# Shaping a nanobody against the strand and helix surface of a Klebsiella efflux permease

The site on this Klebsiella RND efflux transporter permease subunit poses a problem of mixed chemistry. Hydrophobic side chains on strands, loops and helices lie among lysines and an arginine, so a binder must cover greasy surface while accommodating charged neighbours.

Target sequence: PNIAQTQVKLIPKAPGMTPEEVESRVITPIEQEMLGIPNQAILRSAAKYAIADITIDFTDGTDIYWARQQVAERLSGVMGDLP

Starting nanobody (VHH) sequence: EVQLLESGGGLVQAGDSLRLSCAASGRTFSIYAMGWFRQAPGKEREFVAAIVWSDGKTYYADSVKGRFTISRDNAKNTVYLQMNSLKPEDTAIYYCAAMRLGVPKGYDSEKFYDYWGQGTQVTVSS

This is the structural model for those sequences.
């Protein structure tokens, strides 16, 4: 039987931004807000032209609906700080 | 926050084609994926197709593979569902949906879609 990792992904759009701008203006603020979420195991990100790709892996056994709620709440809290 | 408006539904004959559109407006900043679901009378809503915004990768229910194509227009925040070779079994209300936060293999589970349109009726007569 498969043991699926609890993982939440988000892809913020950043029109017109270079990867460097995406990293500093989008990814960093989001990552800082996400670090407070309990039960996270790995936070990974990649800056691309005009898009960030952010993945949060949670510890095994974490409820996926709870995890998504935690990420959604933190994202809402940081959205005012994003360009 | 995000509003979805479907269009393009109607009454057609078996074998015909239709194109559905879904325009997203509002805070579309972090939409991970958009998709289409459908619900026939007396049945549960079922997955039809999805497209991931970052790479354009598409997913289809087995019942529509080869006949339906999902696509997007990034400039308009719009997704399309091209439905070819329509069958009476495709008769349903078609709903556009948007997923803000992605999960592994979650593209076909309606519980992971956060925003939903009102639906557009597609009726395929024999």
């Amino acid at each position: 039987p498969n043991i699926a990792q609890t993982q939440v992904k988000l892809i913020p759009k950043a029109p017109g931004m270079t990867p460097e701008e995406v990293e500093s203006r989008v990814i960093t603020p989001i990552e800082q807000e996400m670090l407070g979420i309990p039960n996270q195991a790995i936070l990974r990100s990649a800056a691309k032209y005009a898009i960030a790709d952010i993945t949060i892996d949670f510890t095994d056994g974490t409820d996926i609906y709870w995890a998504r709620q935690q990420v959604a709440e933190r994202l809402s809290g940081v959205m005012g700080d994003l360009p | 926050e995000v509003q979805l408006l479907e269009s393009g539904g109607g009454l057609v004959q078996a074998g015909d084609s239709l194109r559905l559109s879904c325009a997203a407006s509002g805070r579309t900043f972090s939409i991970y994926a958009m998709g289409w679901f459908r619900q026939a009378p007396g049945k549960e809503r079922e997955f039809v197709a999805a497209i991931v915004w970052s790479d354009g990768k598409t997913y289809y229910a087995d019942s529509v593979k080869g006949r339906f194509t999902i696509s997007r227009d990034n400039a308009k925040n719009t997704v399309y569902l091209q439905m070819n070779s329509l069958k009476p079994e495709d008769t349903a209300i078609y709903y556009c949906a948007a997923m803000r936060l992605g999960v592994p293999k979650g593209y076909d589970s309606e519980k992971f879609y956060d925003y939903w349109g009102q639906g557009t009726q597609v009726t395929v007569s024999s």

Residues are numbered sequentially along each chain, with no antibody numbering scheme. Every structure and binding outcome here is a computer prediction, with nothing measured. Substitutions are always in the binder, and each variant is built from, and compared with, the best design so far.

## The target's strand, loop and helices

The first variant is Y32M+M99E. In CDR1, Y32 packs against target K9 and I11, while M99 in CDR3 only grazes target R68. Predicted affinity decreases sharply, and no reliable pose emerges. Losing the aromatic ring over the strand may be responsible, though the new charge could also contribute.

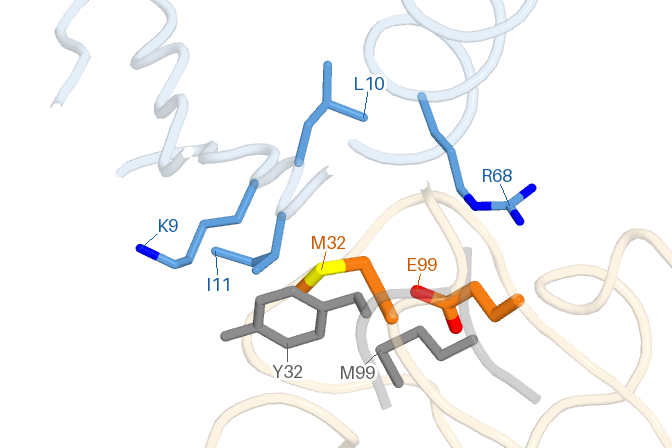
Y32M+M99E beside target K9, L10, I11 and R68, with old side chains gray, new ones orange and target residues blue. In every panel, a dashed line is a polar contact in that particular model; only those that persist from model to model count as bonds in the text.

In F29W+L101I, the original F29 rests on target P12, M79 and L82, with a backbone hydrogen bond to K13. Binder L101 touches target V8, R68, V71 and A72, and its backbone bonds to R68. The pair is predicted to be tolerated, without a gain, and is not kept. Both new residues retain their predecessors' contacts, as befits conservative hydrophobic exchanges.

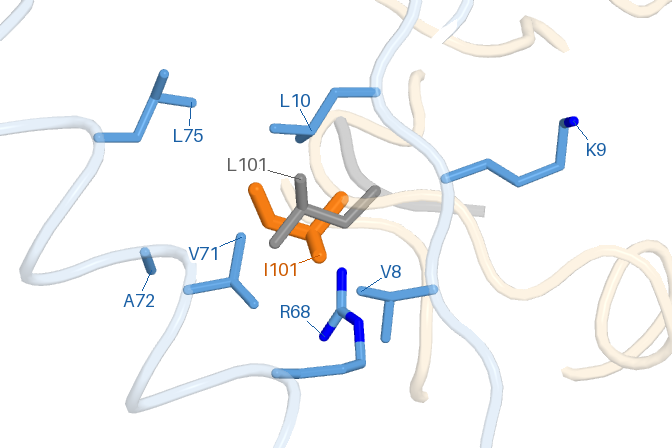
L101I among target V8, K9, L10, R68, V71, A72 and L75.

F29W+S54P repeats the tryptophan and replaces a CDR2 serine that lies against target I11. Predicted affinity increases, and both substitutions are carried forward. W29 now also reaches target L75, while P54 stays on I11. The larger ring may cover more hydrophobic surface and proline may steady CDR2, but neither is tested alone.

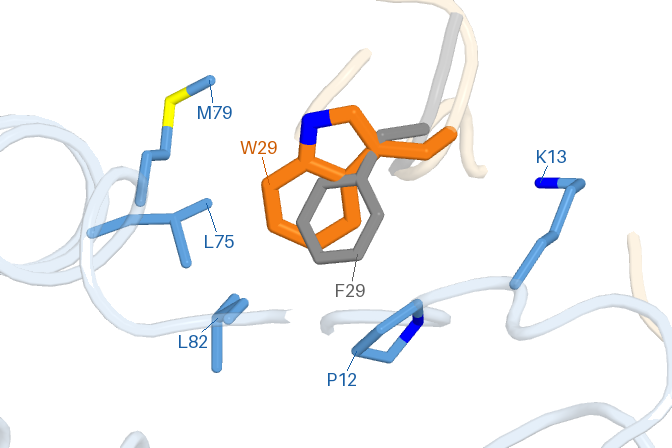
F29W beside target P12, K13, L75, M79 and L82.

W29S+R100D replaces that tryptophan and an arginine that brushes target K9, A72, L75, S76 and M79. This is predicted to be severely damaging. S29 keeps the backbone bond to target K13 but loses all its packing, D100 only skims target R68, and binder K111 loses a hydrogen bond to target Y65. Uncovering the hydrophobic patch is a likely cost, although the charge reversal may add to it.

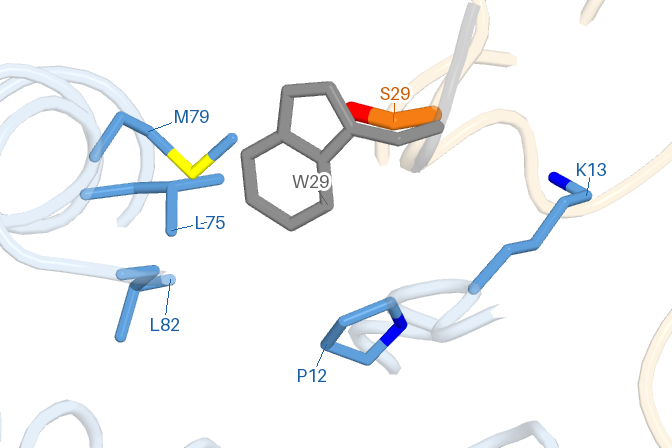
W29S beside target P12, K13, L75, M79 and L82.

## Around target Y65 and R68

K111E reverses the charge of a CDR3 lysine that packs against target Y65 and hydrogen bonds to it. The substitution is predicted to be advantageous and joins the best design so far. E111 makes the same contacts, so these do not explain the gain. A negative charge may simply suit a helix bearing target R68.

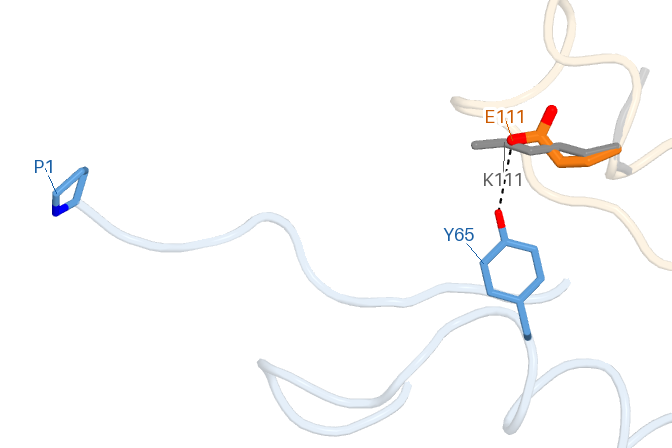
K111E with target P1 and Y65.

Next comes P54V+F112L. P54 now sits on target I11 and I51, while F112 covers target I64, Y65 and R68 and bonds to R68 through its backbone. Predicted affinity decreases steeply. V54 retains both contacts, but L112 no longer reaches I64, and nearby CDR3 packing shifts along the target strand. Leucine may be too small for this helical face, or valine may loosen CDR2.

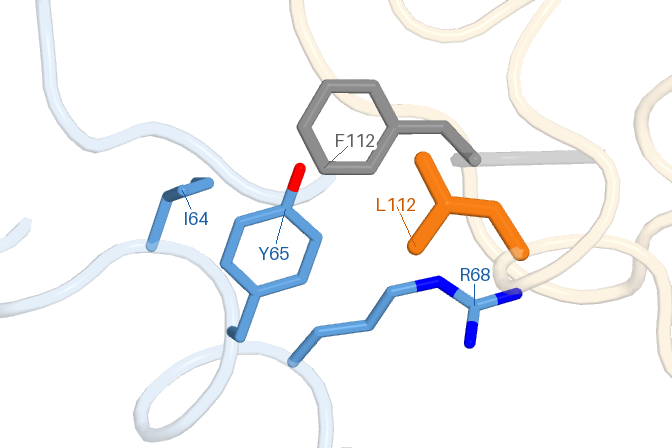
F112L against target I64, Y65 and R68.

In K105V+D114W, the outgoing lysine hardly contacts target A4, whereas the aspartate forms a salt bridge with target R68. The prediction is a large decrease in affinity, with no dependable pose. Tryptophan cannot replace the ion pair, which makes D114W the likelier cause, though it is not isolated.

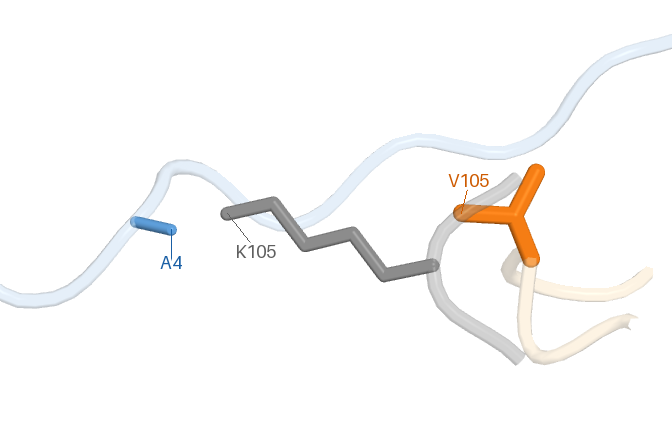
K105V near target A4, with the variant laid onto the earlier design's pose.

## The strand edge and the CDR2 contacts

G102S+K105R alters the same peripheral lysine and a glycine whose backbone hydrogen bonds to that of target K9. The combination is predicted to be highly damaging, and the complex cannot be placed with confidence. Since K105R preserves charge, suspicion falls on the serine: this close backbone approach may need glycine's small size or flexibility.

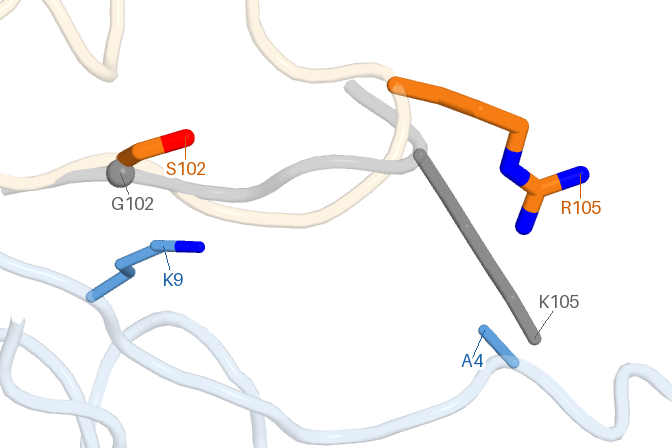
G102S+K105R with target A4 and K9.

P54R+D55R puts two arginines into CDR2, where P54 contacts target I11 and I51 and D55 forms a salt bridge with target K48. Predicted affinity decreases greatly, leaving no trustworthy pose. Plausibly, one arginine fits the hydrophobic contact poorly while the other turns attraction to K48 into repulsion.

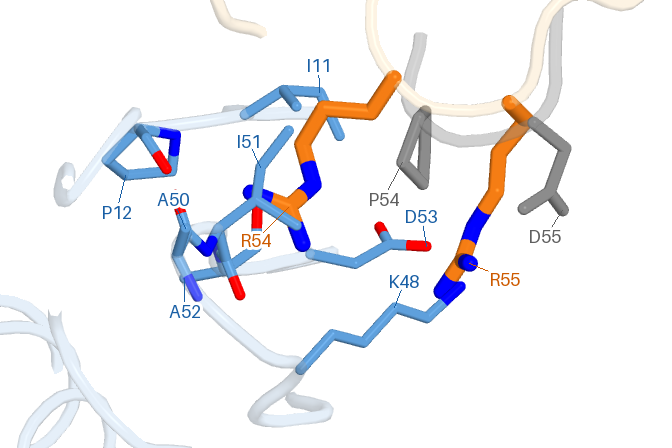
P54R+D55R, overlaid on the earlier design's pose, near target I11, P12, K48, I51 and D53.

W53L+G102E changes a tryptophan that here only grazes target I11 and I51, along with the glycine paired with target K9. Again the variant is predicted to be very damaging and has no reliable pose. Two failures involving G102 suggest little room for a side chain, even an acidic one near a lysine, though both include a second substitution.

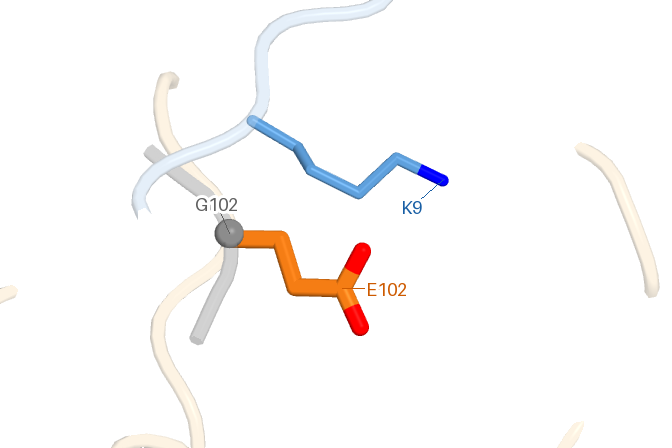
G102E beside target K9.

## CDR1 and the loop around target P12

In S30W+P54V, the serine lightly touches target L10, I11 and P12, and the proline rests on target I11 and I51. A large decrease in predicted affinity follows. W30 packs against target P12, L75 and M79, while binder W29 loses L75 and M79, suggesting that the rings compete for one patch. V54 keeps its contacts, but has now appeared in two much poorer variants and may share the blame.

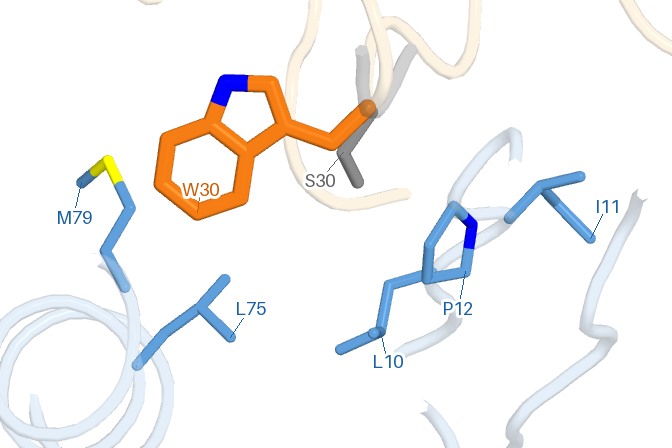
S30W among target L10, I11, P12, L75 and M79.

T28V+I31N replaces residues in only faint contact with target K13 and I11, respectively. The pair is predicted to be strongly damaging, and no convincing pose remains. Such slight contacts do not explain the loss; these residues may help shape CDR1.

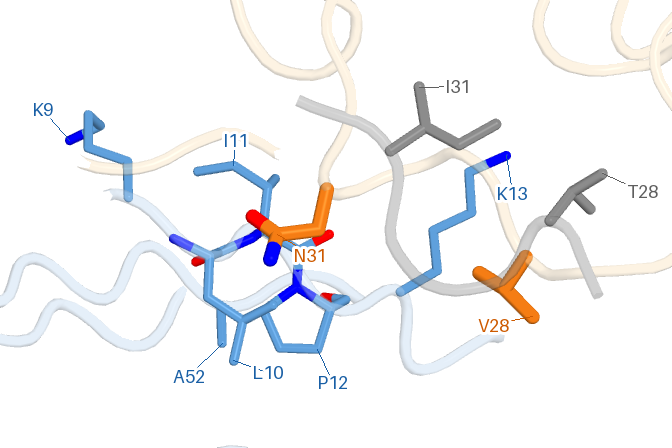
T28V+I31N, overlaid on the earlier design's pose, near target K9, L10, I11, P12, K13 and A52.

## CDR3 against the target helix

K105Y+F112D exchanges the lysine near target A4 and the phenylalanine covering target I64, Y65 and R68. Predicted affinity decreases drastically, with no credible pose. Aspartate could in principle pair with R68, but cannot supply a ring's nonpolar surface. Together with F112L, this suggests a need for aromatic bulk, though neither substitution is isolated.

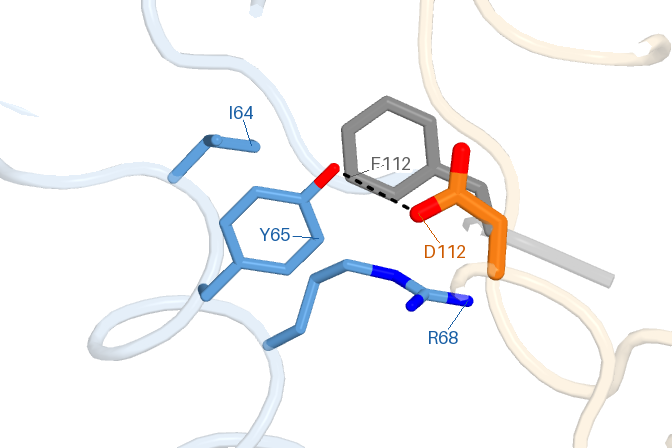
F112D beside target I64, Y65 and R68.

L101P acts alone on a leucine that now packs against target R68 and A72 and bonds to R68 through its backbone. It is predicted to be severely damaging, and the pose becomes unreliable. Proline lacks an amide hydrogen and restricts the backbone, so it probably disrupts the geometry here and at the adjoining G102.

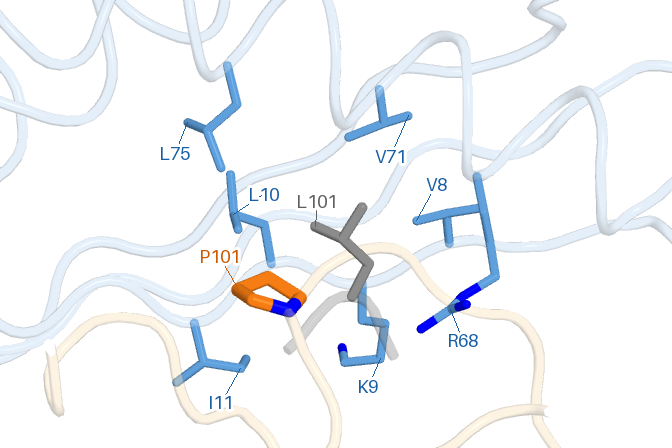
L101P, overlaid on the earlier design's pose, among target V8, K9, L10, I11, R68, V71 and L75.

L101V places a shorter, branched side chain at the same contact with target R68 and A72. Predicted affinity is essentially unchanged, and valine is not adopted. It keeps the backbone bond and touches target V8, L10, R68, V71 and A72. The position seems to accept different aliphatic shapes, and added contacts need not bring a gain.

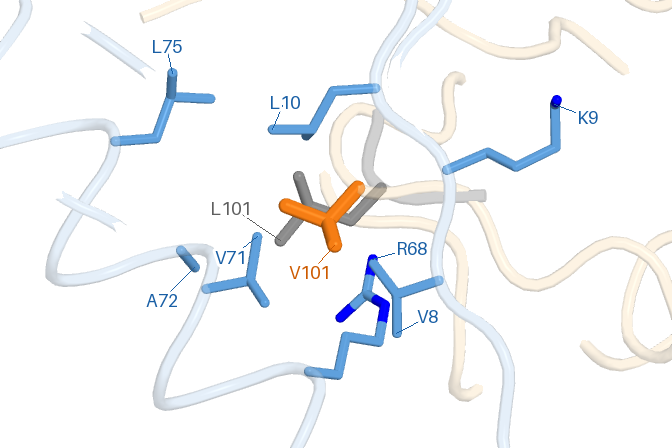
L101V among target V8, K9, L10, R68, V71, A72 and L75.

S30D+L101I changes that leucine and the serine skimming target L10, I11 and P12. Predicted affinity increases, and both are kept. I101 retains the backbone bond and packs against target R68, V71 and A72, while D30 lies loosely near target I11, P12, K13 and L75. Binder P104 gains target Q7, and W29 loses L75. Aspartate may benefit from the charge of K13, but no salt bridge appears and the credit cannot be divided.

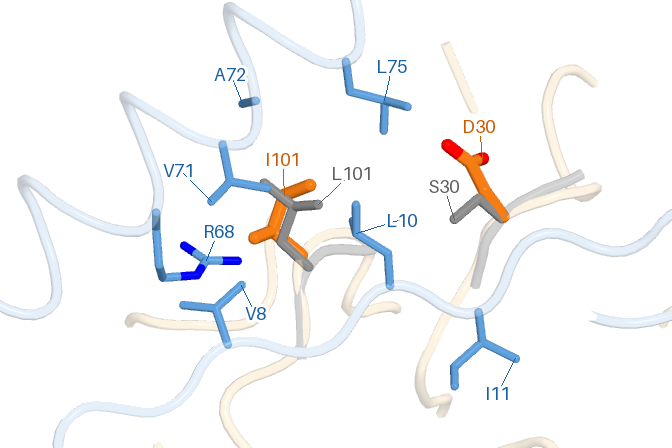
S30D+L101I among target V8, L10, I11, R68, V71, A72 and L75.

## What this target wants from a binder

The best design overall carries F29W+S30D+S54P+L101I+K111E. Its interface is modelled with confidence, and its predicted affinity is far above that of the start.

Final sequence: EVQLLESGGGLVQAGDSLRLSCAASGRTWDIYAMGWFRQAPGKEREFVAAIVWPDGKTYYADSVKGRFTISRDNAKNTVYLQMNSLKPEDTAIYYCAAMRIGVPKGYDSEEFYDYWGQGTQVTVSS

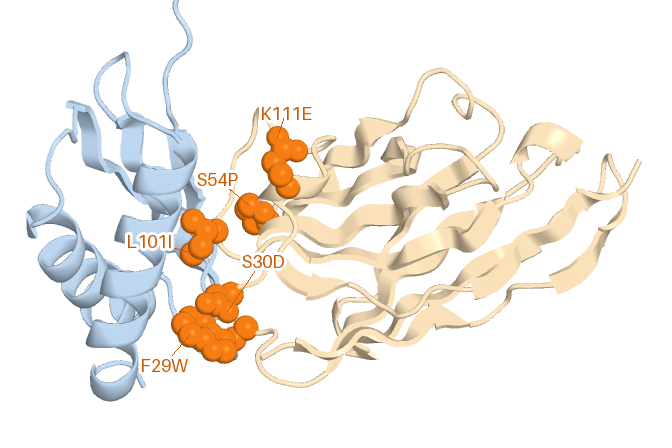
The final complex, with the target pale blue, the binder pale orange and side chains that differ from the start as orange spheres.

The predictions favor aromatic cover in three places: binder position 29 on target P12, M79 and L82, position 32 on K9 and I11, and position 112 on I64, Y65 and R68. They favor leucine, isoleucine or valine at 101, against the helix, and proline at 54, against target I11 and I51. Backbone hydrogen bonds join binder 29 to target K13, 101 and 112 to R68, and G102 to K9.

Around this core, the favored design is acidic: binder D55 pairs with target K48, D114 pairs with R68, and E111 sits at Y65, the only gain traced to a single substitution. The predictions argue against proline at 101 and, less certainly because those substitutions come in pairs, against a side chain at 102, a second large ring at 30, shrinking the aromatics or removing either salt bridge.